The target was a condensation domain-containing protein from Streptomyces, possibly represented by a single domain.

Target sequence: MFGGLGALPRPGDFGEPDVRYLPLPLGDAVRIRENMAGERKWRFGARPVIRALTYGVRPPDTDGLLTMHVSWTEPVVDEPLEQIVDRIAATLSL

Starting antibody Fv, numbered sequentially along each chain: VH: EVQLQQSGAELVKPGASVKLSCTASGFTSDLYIAHWVKQRPEQGLEWIGRIFAKSGSTKYDPKFQGKATITADTSSNSAYLQLSSLTSEDTAVYYCSRQYLSSDRDYWGQGTLVTVSA VL: DIQMTQSPSSLSASLGGKVTITCKASQDIYKALAWYQHKPGKGPRLLIHYASNLAPGIPSRFSGSGSGRDYSFSISNLEPEDIATYYCLQEFGLGTFGGGTKLEIK

The predicted pose of the binder on its target:
């Protein structure tokens, strides 16, 4: 049960995070796809959009939460990077 | 476009077993969760259980423990529901669905009618 | 062991009107709630996931809201095609459907 990850504060008007609860081989998981405001790189520049994918996984014999967080800025890599992260999550084991 | 095709209607006797299939066509990923759902005549939807297809990891509603067995075969792009020790309470339409990790849409089959009759 | 209480069990409304359906969970489900439309002879159709996010291709006259244990679903500008049974489904734990709401349109 991942009853706090999806409720974390979000920056500005980047839309709602896409939160999905799903089973993974390692344990019950939450998958969060979201966009966030990044830190300014230039004094007068707009904040860059940070694109992120987070998995939180609760292995059955622990009180712990394993997290994997990947972020990027280039929208063209959204699909291939998400596929890679999804496949890594699906193969996690202890 | 992904489409789910379920196997045909079944007429079976009490005490027998039946195995229903659900096969996807179109471009698909092996990173999906397959679900099975039951609907008895004039009743609501009941969630039976699910499988993470790549690993074979399953979970079931306690009501269906021992009744239902869910499997998947990623090479044939299929998921299965086996129902054992059939009784009249198992007469229902059974739906399969899929949820791919990379997508916020799901896919549903057309349903399979199972009739348990002496 | 999450129970879902869906209300009402049936309702009747006029074309062009608005209806609201509610689901209450026995515990916090952290917005892990979907709304489905089901018509006889067809598979269920996902309308809303994560309490308020429209599924792809679903018109904006369908809406959802809520958090914690209490969730609502509404249809505005009712059309004849909206005649169906509607279900909530919690996905926080093992899946649990609400009892369903049969919608009739006069």

All structures and changes in binding described here were predicted computationally, and none was observed experimentally.

The first round made the edit H:S103->E in CDR-H3 (H: and L: mark the antibody's heavy and light chains, and target residues have no prefix). The serine had formed a backbone hydrogen bond with R20, on a strand of the target. The edit was predicted to impair binding and was dropped. The variant could not be placed reliably on the target, but a longer, charged side chain may have been hard to accommodate so close to the strand.

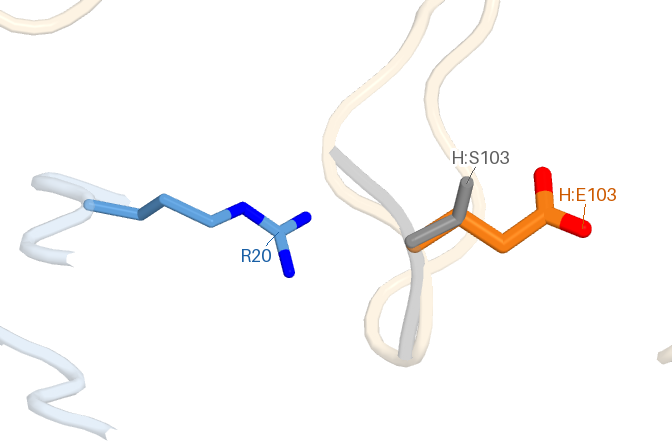
H:S103->E near R20, with the variant overlaid on the parent's pose, the old side chain in gray, the new one in orange and the target residue in blue. These views use one predicted model apiece and draw its polar contacts as dashes; the description keeps to bonds found in a majority of the models.

Round 2 introduced L:F92->N in CDR-L3, where the phenylalanine had rested against M1 and Y21. This variant underperformed the parent in silico. Its binding geometry was uncertain, although a small polar amide would plausibly cover methionine and tyrosine less well than a large nonpolar group.

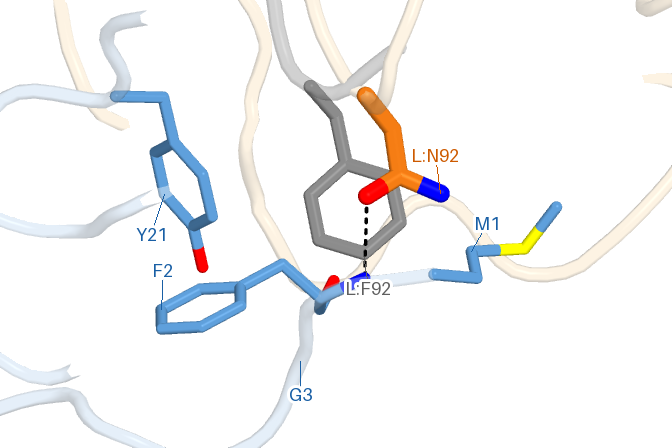
L:F92->N beside target residues M1, F2, G3 and Y21.

In round 3, H:L101->Y altered a CDR-H3 residue that lay against L22, L24 and D86 and made backbone hydrogen bonds with R20 and R31. The result was expected to be a weaker binder. No dependable model of the complex emerged, but tyrosine may have been too bulky for a site that closely surrounded the leucine.

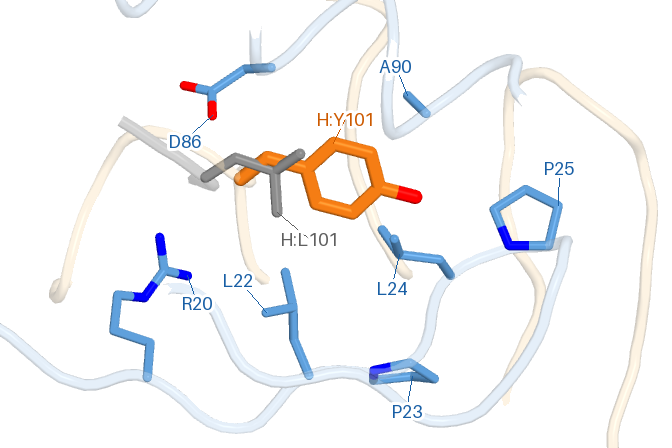
H:L101->Y among target residues including R20, L22, L24 and D86.

Round 4 combined L:E91->V and L:G93->R in CDR-L3. The glutamate had only grazed Y21, and the glycine had made no consistent contact. Together the edits were expected to reduce affinity, and neither was kept. With no trustworthy pose, the effect of making the loop more positive could not be separated from that of losing a flexible glycine.

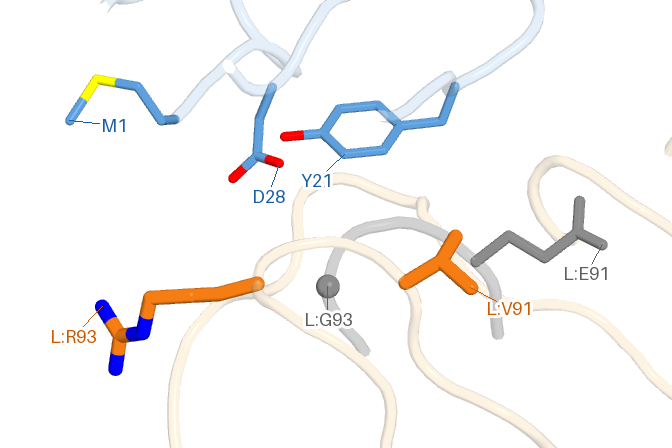
L:E91->V and L:G93->R with target residues M1, Y21 and D28.

The edit in round 5, H:D104->N, fell on a CDR-H3 aspartate that lightly touched D18. It was predicted to improve binding, and the variant became the parent. The asparagine made glancing contacts with D18 and R20. Since the amide preserved the size of aspartate without its charge, relief of repulsion from D18 was the likely explanation.

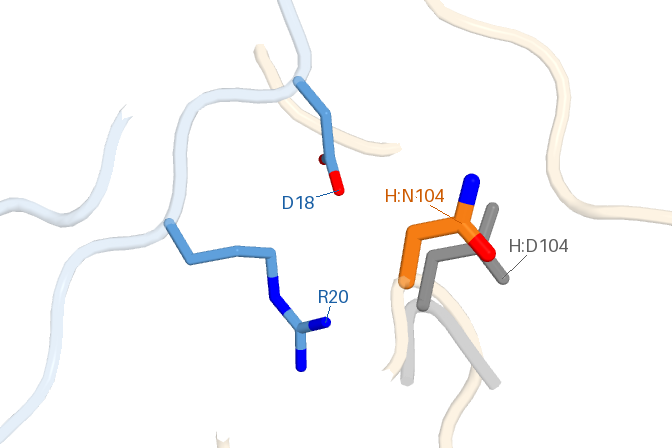
H:D104->N next to target residues D18 and R20.

Round 6 tested L:Y50->E in CDR-L2, replacing a ring that lay against V19 and Y21. The variant underperformed its parent in silico by a wide margin. Its position on the target was unresolved, but the edit probably traded useful aromatic packing for a carboxylate that was costly to bury on a largely nonpolar surface.

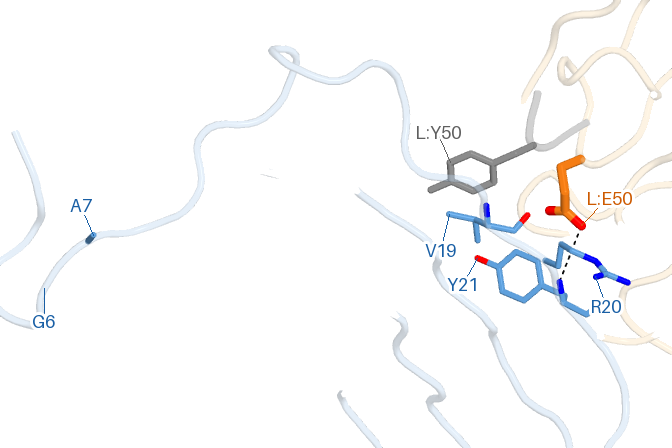
L:Y50->E with target residues G6, A7, V19, R20 and Y21.

In round 7, H:R50->P changed a CDR-H2 arginine that had packed against P23. Affinity was expected to fall, and the arginine stayed. The new contacts could not be established. Proline lacks both the reach of arginine and a backbone amide hydrogen, so it may have lost the contact or distorted the base of the loop.

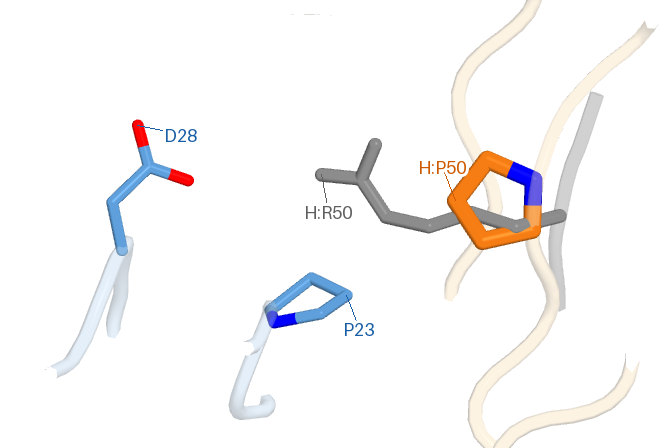
H:R50->P near target residues P23 and D28.

Round 8 made the edit H:F52->Y in the same loop, where the phenylalanine had contacted P25 and A90. The variant was expected to be a much weaker binder, and it gave no well-defined complex. Because the two side chains differ only by a hydroxyl, this nonpolar site probably lacked either the room or a hydrogen-bonding partner for that group.

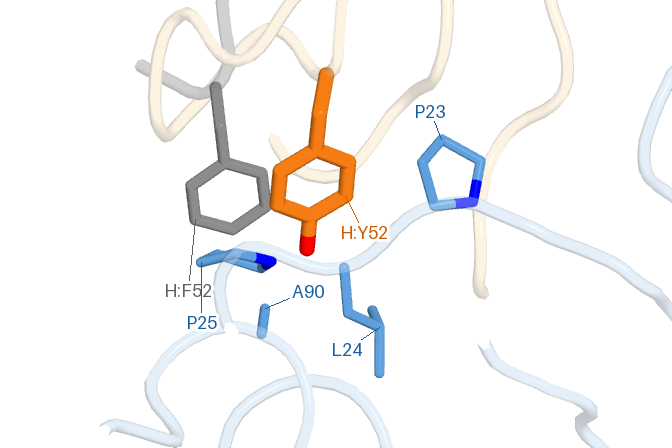
H:F52->Y alongside target residues P23, L24, P25 and A90.

Round 9 examined L:S52->D at a CDR-L2 serine in marginal contact with E16. The edit was predicted to impair binding and was discarded. Repulsion between the new carboxylate and E16 was a reasonable explanation, though the modelled arrangement was too uncertain to confirm it.

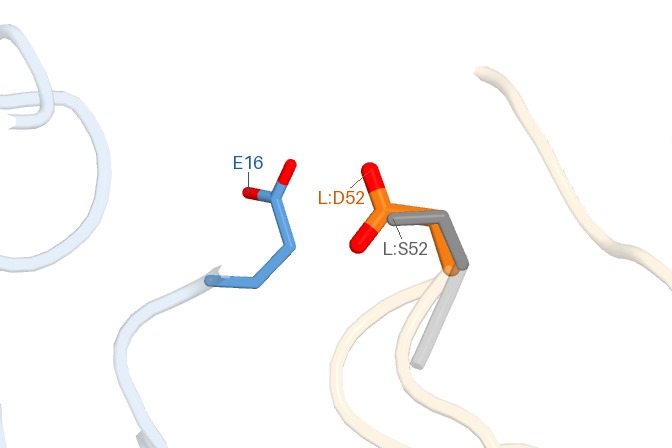
L:S52->D near target residue E16.

Round 10 returned to CDR-L3 with L:F92->M, at a phenylalanine that packed against Y21 in the current parent. The variant outperformed that parent in silico and replaced it. The methionine lay against M1 instead, while H:L101 picked up contact with L24. Read alongside the asparagine of round 2, this suggested that the position favored a nonpolar side chain, and that a flexible one could fit better than a rigid ring.

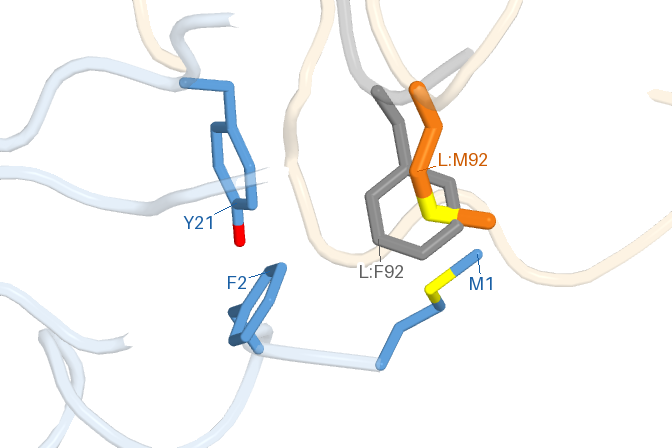
L:F92->M with target residues M1, F2 and Y21.

Round 11 paired H:I33->T in CDR-H1 with H:N104->I in CDR-H3. The original isoleucine had packed against P23, and the asparagine had brushed D18 and R20. The pair was expected to reduce affinity sharply and was not retained. H:T33 made no lasting contact, H:I104 lay against D18, and L:Y50 lost its packing with Y21. Uncovering P23 and setting a hydrophobic group beside a carboxylate could both have been costly, but their shares were unknown.

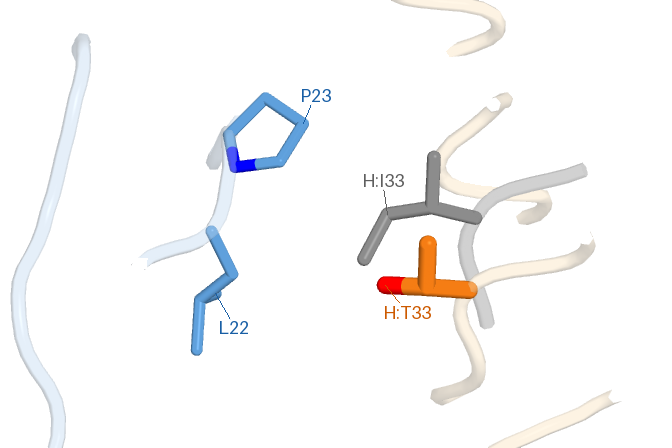
H:I33->T beside target residues L22 and P23.

In round 12, L:A32->G removed a methyl group from a CDR-L1 residue that sat against Y21. This edit was predicted to improve binding greatly and was carried forward. The glycine scarcely reached Y21, but L:M92 now packed against that ring, while H:L101 lost its contact with L22. The extra room or backbone freedom may have let Y21 settle more comfortably between the light-chain loops.

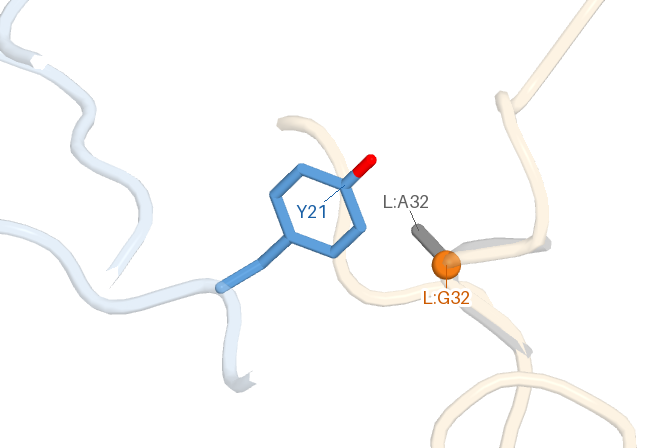
L:A32->G next to target residue Y21.

Round 13 introduced H:S57->D at a CDR-H2 position with no persistent target contact. Predicted binding was essentially unchanged, so the parent was retained. The aspartate also stayed clear of the target, presumably too far away for its charge to matter.

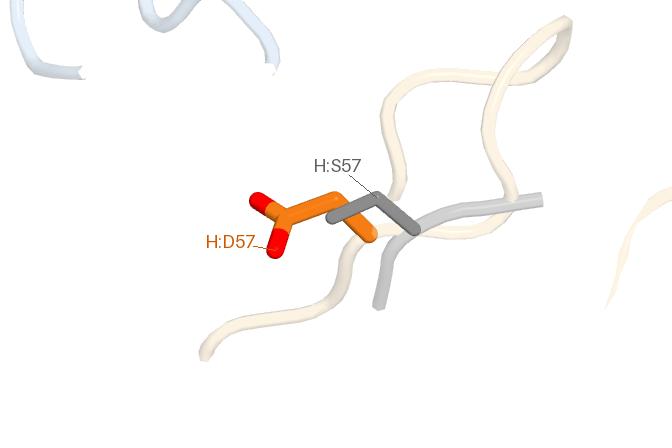
H:S57->D, with no target residue close enough to be drawn.

Round 14 combined the reversion H:N104->D with L:Y30->D in CDR-L1. The asparagine had lightly touched D18 and R20, and the tyrosine had made a backbone hydrogen bond with Y21. The variant was expected to be a far weaker binder and was set aside. L:D30 kept the backbone bond, added hydrogen bonds to Y21 and the backbone of F2 and G3, and packed against M1. However, H:D104 put a negative charge close to D18, and H:F52 lost contact with L24. Renewed repulsion would agree with round 5 and may have outweighed the added bonds, although the two edits were not separated here.

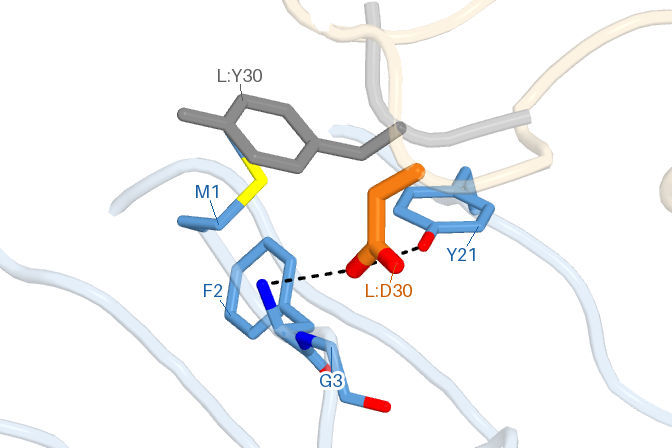
L:Y30->D with target residues M1, F2, G3 and Y21.

In round 15, H:K54->E was made together with H:S103->E. The CDR-H2 lysine had sat near the similarly charged R87, and the serine had its backbone hydrogen bond with R20. The combination was predicted to impair binding severely. H:E54 only skimmed R87, A90 and T91, forming no salt bridge, while H:E103 preserved the backbone bond and H:L101 regained contact with L22. These contacts did not explain the loss. H:S103->E had already underperformed alone and may have contributed again, leaving the value of the charge reversal at H:K54 unsettled.

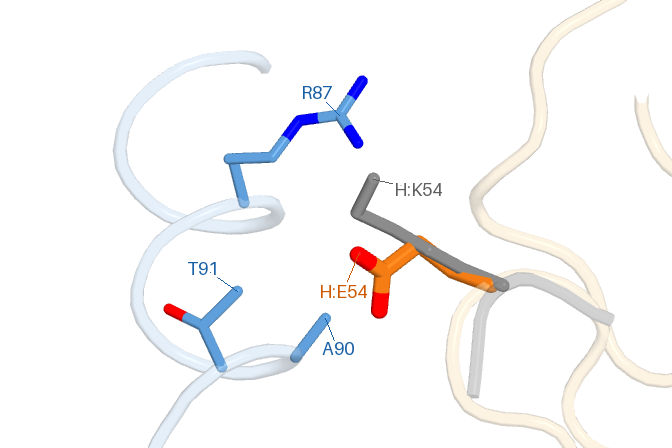
H:K54->E near target residues R87, A90 and T91.

Round 16 tested H:S55->A, at a CDR-H2 serine lying against P25. The variant performed on a par with the parent in silico and was not adopted. Alanine maintained the same contact, which suggested that the serine hydroxyl contributed little.

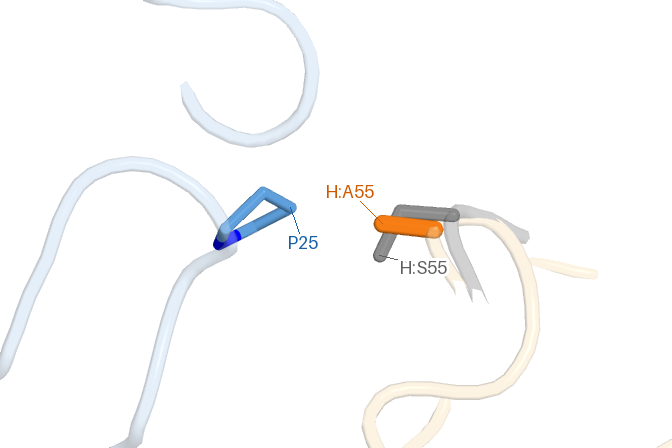
H:S55->A beside target residue P25.

Round 17 coupled L:Y30->D with L:G95->W in CDR-L3. The tyrosine had formed its backbone hydrogen bond with Y21, whereas the glycine had no regular partner on the target. The edits were expected to enhance affinity, and both passed into the new parent. L:D30 retained the backbone bond and made a further hydrogen bond to Y21, while L:W95 made no sustained contact. The added bond, this time with H:N104 still neutral, was a plausible source of the gain. The tryptophan might also have helped indirectly by shaping its loop, and neither edit was tested alone.

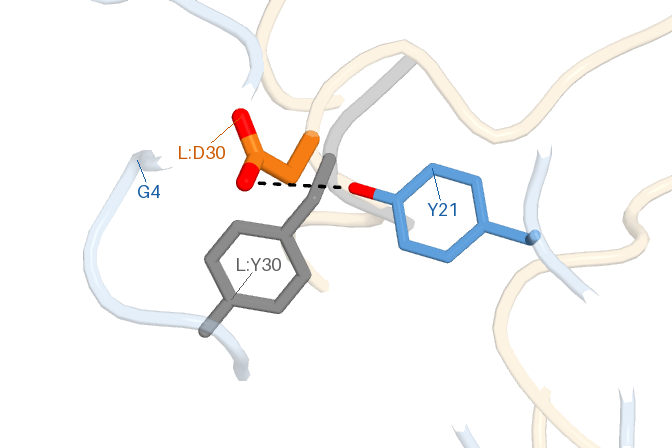
L:Y30->D with target residues G4 and Y21.

In round 18, L:I29->M replaced a CDR-L1 isoleucine that only just reached Y21. No appreciable change in affinity was predicted, and the parent stood. The methionine did not engage the target consistently, so the original light contact had probably mattered little.

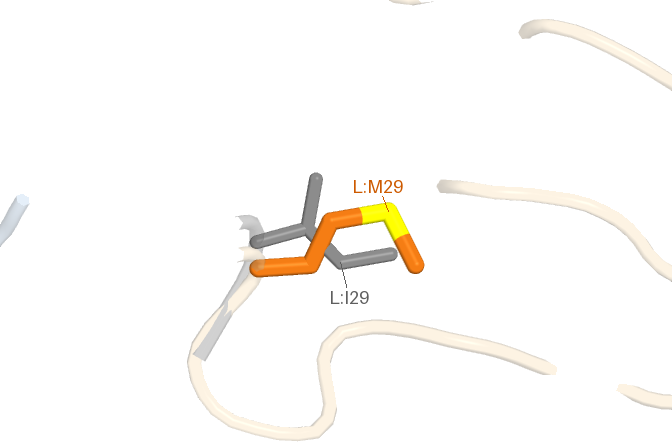
L:I29->M, with no target residue near enough to be shown.

The best design overall came from round 17 and carried H:D104->N, L:Y30->D, L:A32->G, L:F92->M and L:G95->W. It was expected to be a much stronger binder than the starting antibody, and its interface was modelled with confidence.

Final sequence: VH: EVQLQQSGAELVKPGASVKLSCTASGFTSDLYIAHWVKQRPEQGLEWIGRIFAKSGSTKYDPKFQGKATITADTSSNSAYLQLSSLTSEDTAVYYCSRQYLSSNRDYWGQGTLVTVSA VL: DIQMTQSPSSLSASLGGKVTITCKASQDIDKGLAWYQHKPGKGPRLLIHYASNLAPGIPSRFSGSGSGRDYSFSISNLEPEDIATYYCLQEMGLWTFGGGTKLEIK

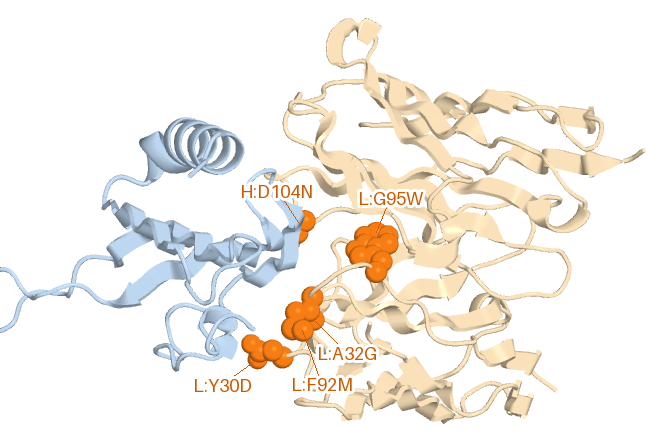
The whole final complex, with the target in pale blue, the antibody in pale orange and the side chains that differ from the start as orange spheres.

Taken together, the predictions favored a binder that followed the target strand from D18 to L24 with backbone hydrogen bonds and closely fitted nonpolar packing. H:Y100, H:L101 and H:S103 supplied the backbone bonds to R20, with H:L101 also bonding to R31 and lying against L24 and D86. Leucine was preferred to tyrosine at H:101, and serine to glutamate at H:103. Further along, H:I33 and H:R50 covered P23, and the unsubstituted ring of H:F52 met L24, P25 and A90. On the neighboring helix, H:D30 formed a salt bridge with R87 and H:L31 packed against D86 and R87, although neither antibody position was varied.

Around Y21, the predictions favored tyrosine at L:50, a flexible nonpolar methionine at L:92 and glycine at L:32, as well as a hydrogen-bonding aspartate at L:30 when accompanied by tryptophan at L:95. Near the acidic E16 and D18, they favored neutral polar side chains, namely serine at L:52 and asparagine at H:104. The substitutions tried at H:55, H:57 and L:29 made little difference. The changes to avoid, on this computed evidence, were negative charge facing E16 or D18, proline at H:50, extra bulk at H:101 or H:103, and more polar replacements at the packing positions H:52, L:50 and L:92, even one as small as a hydroxyl added to H:F52.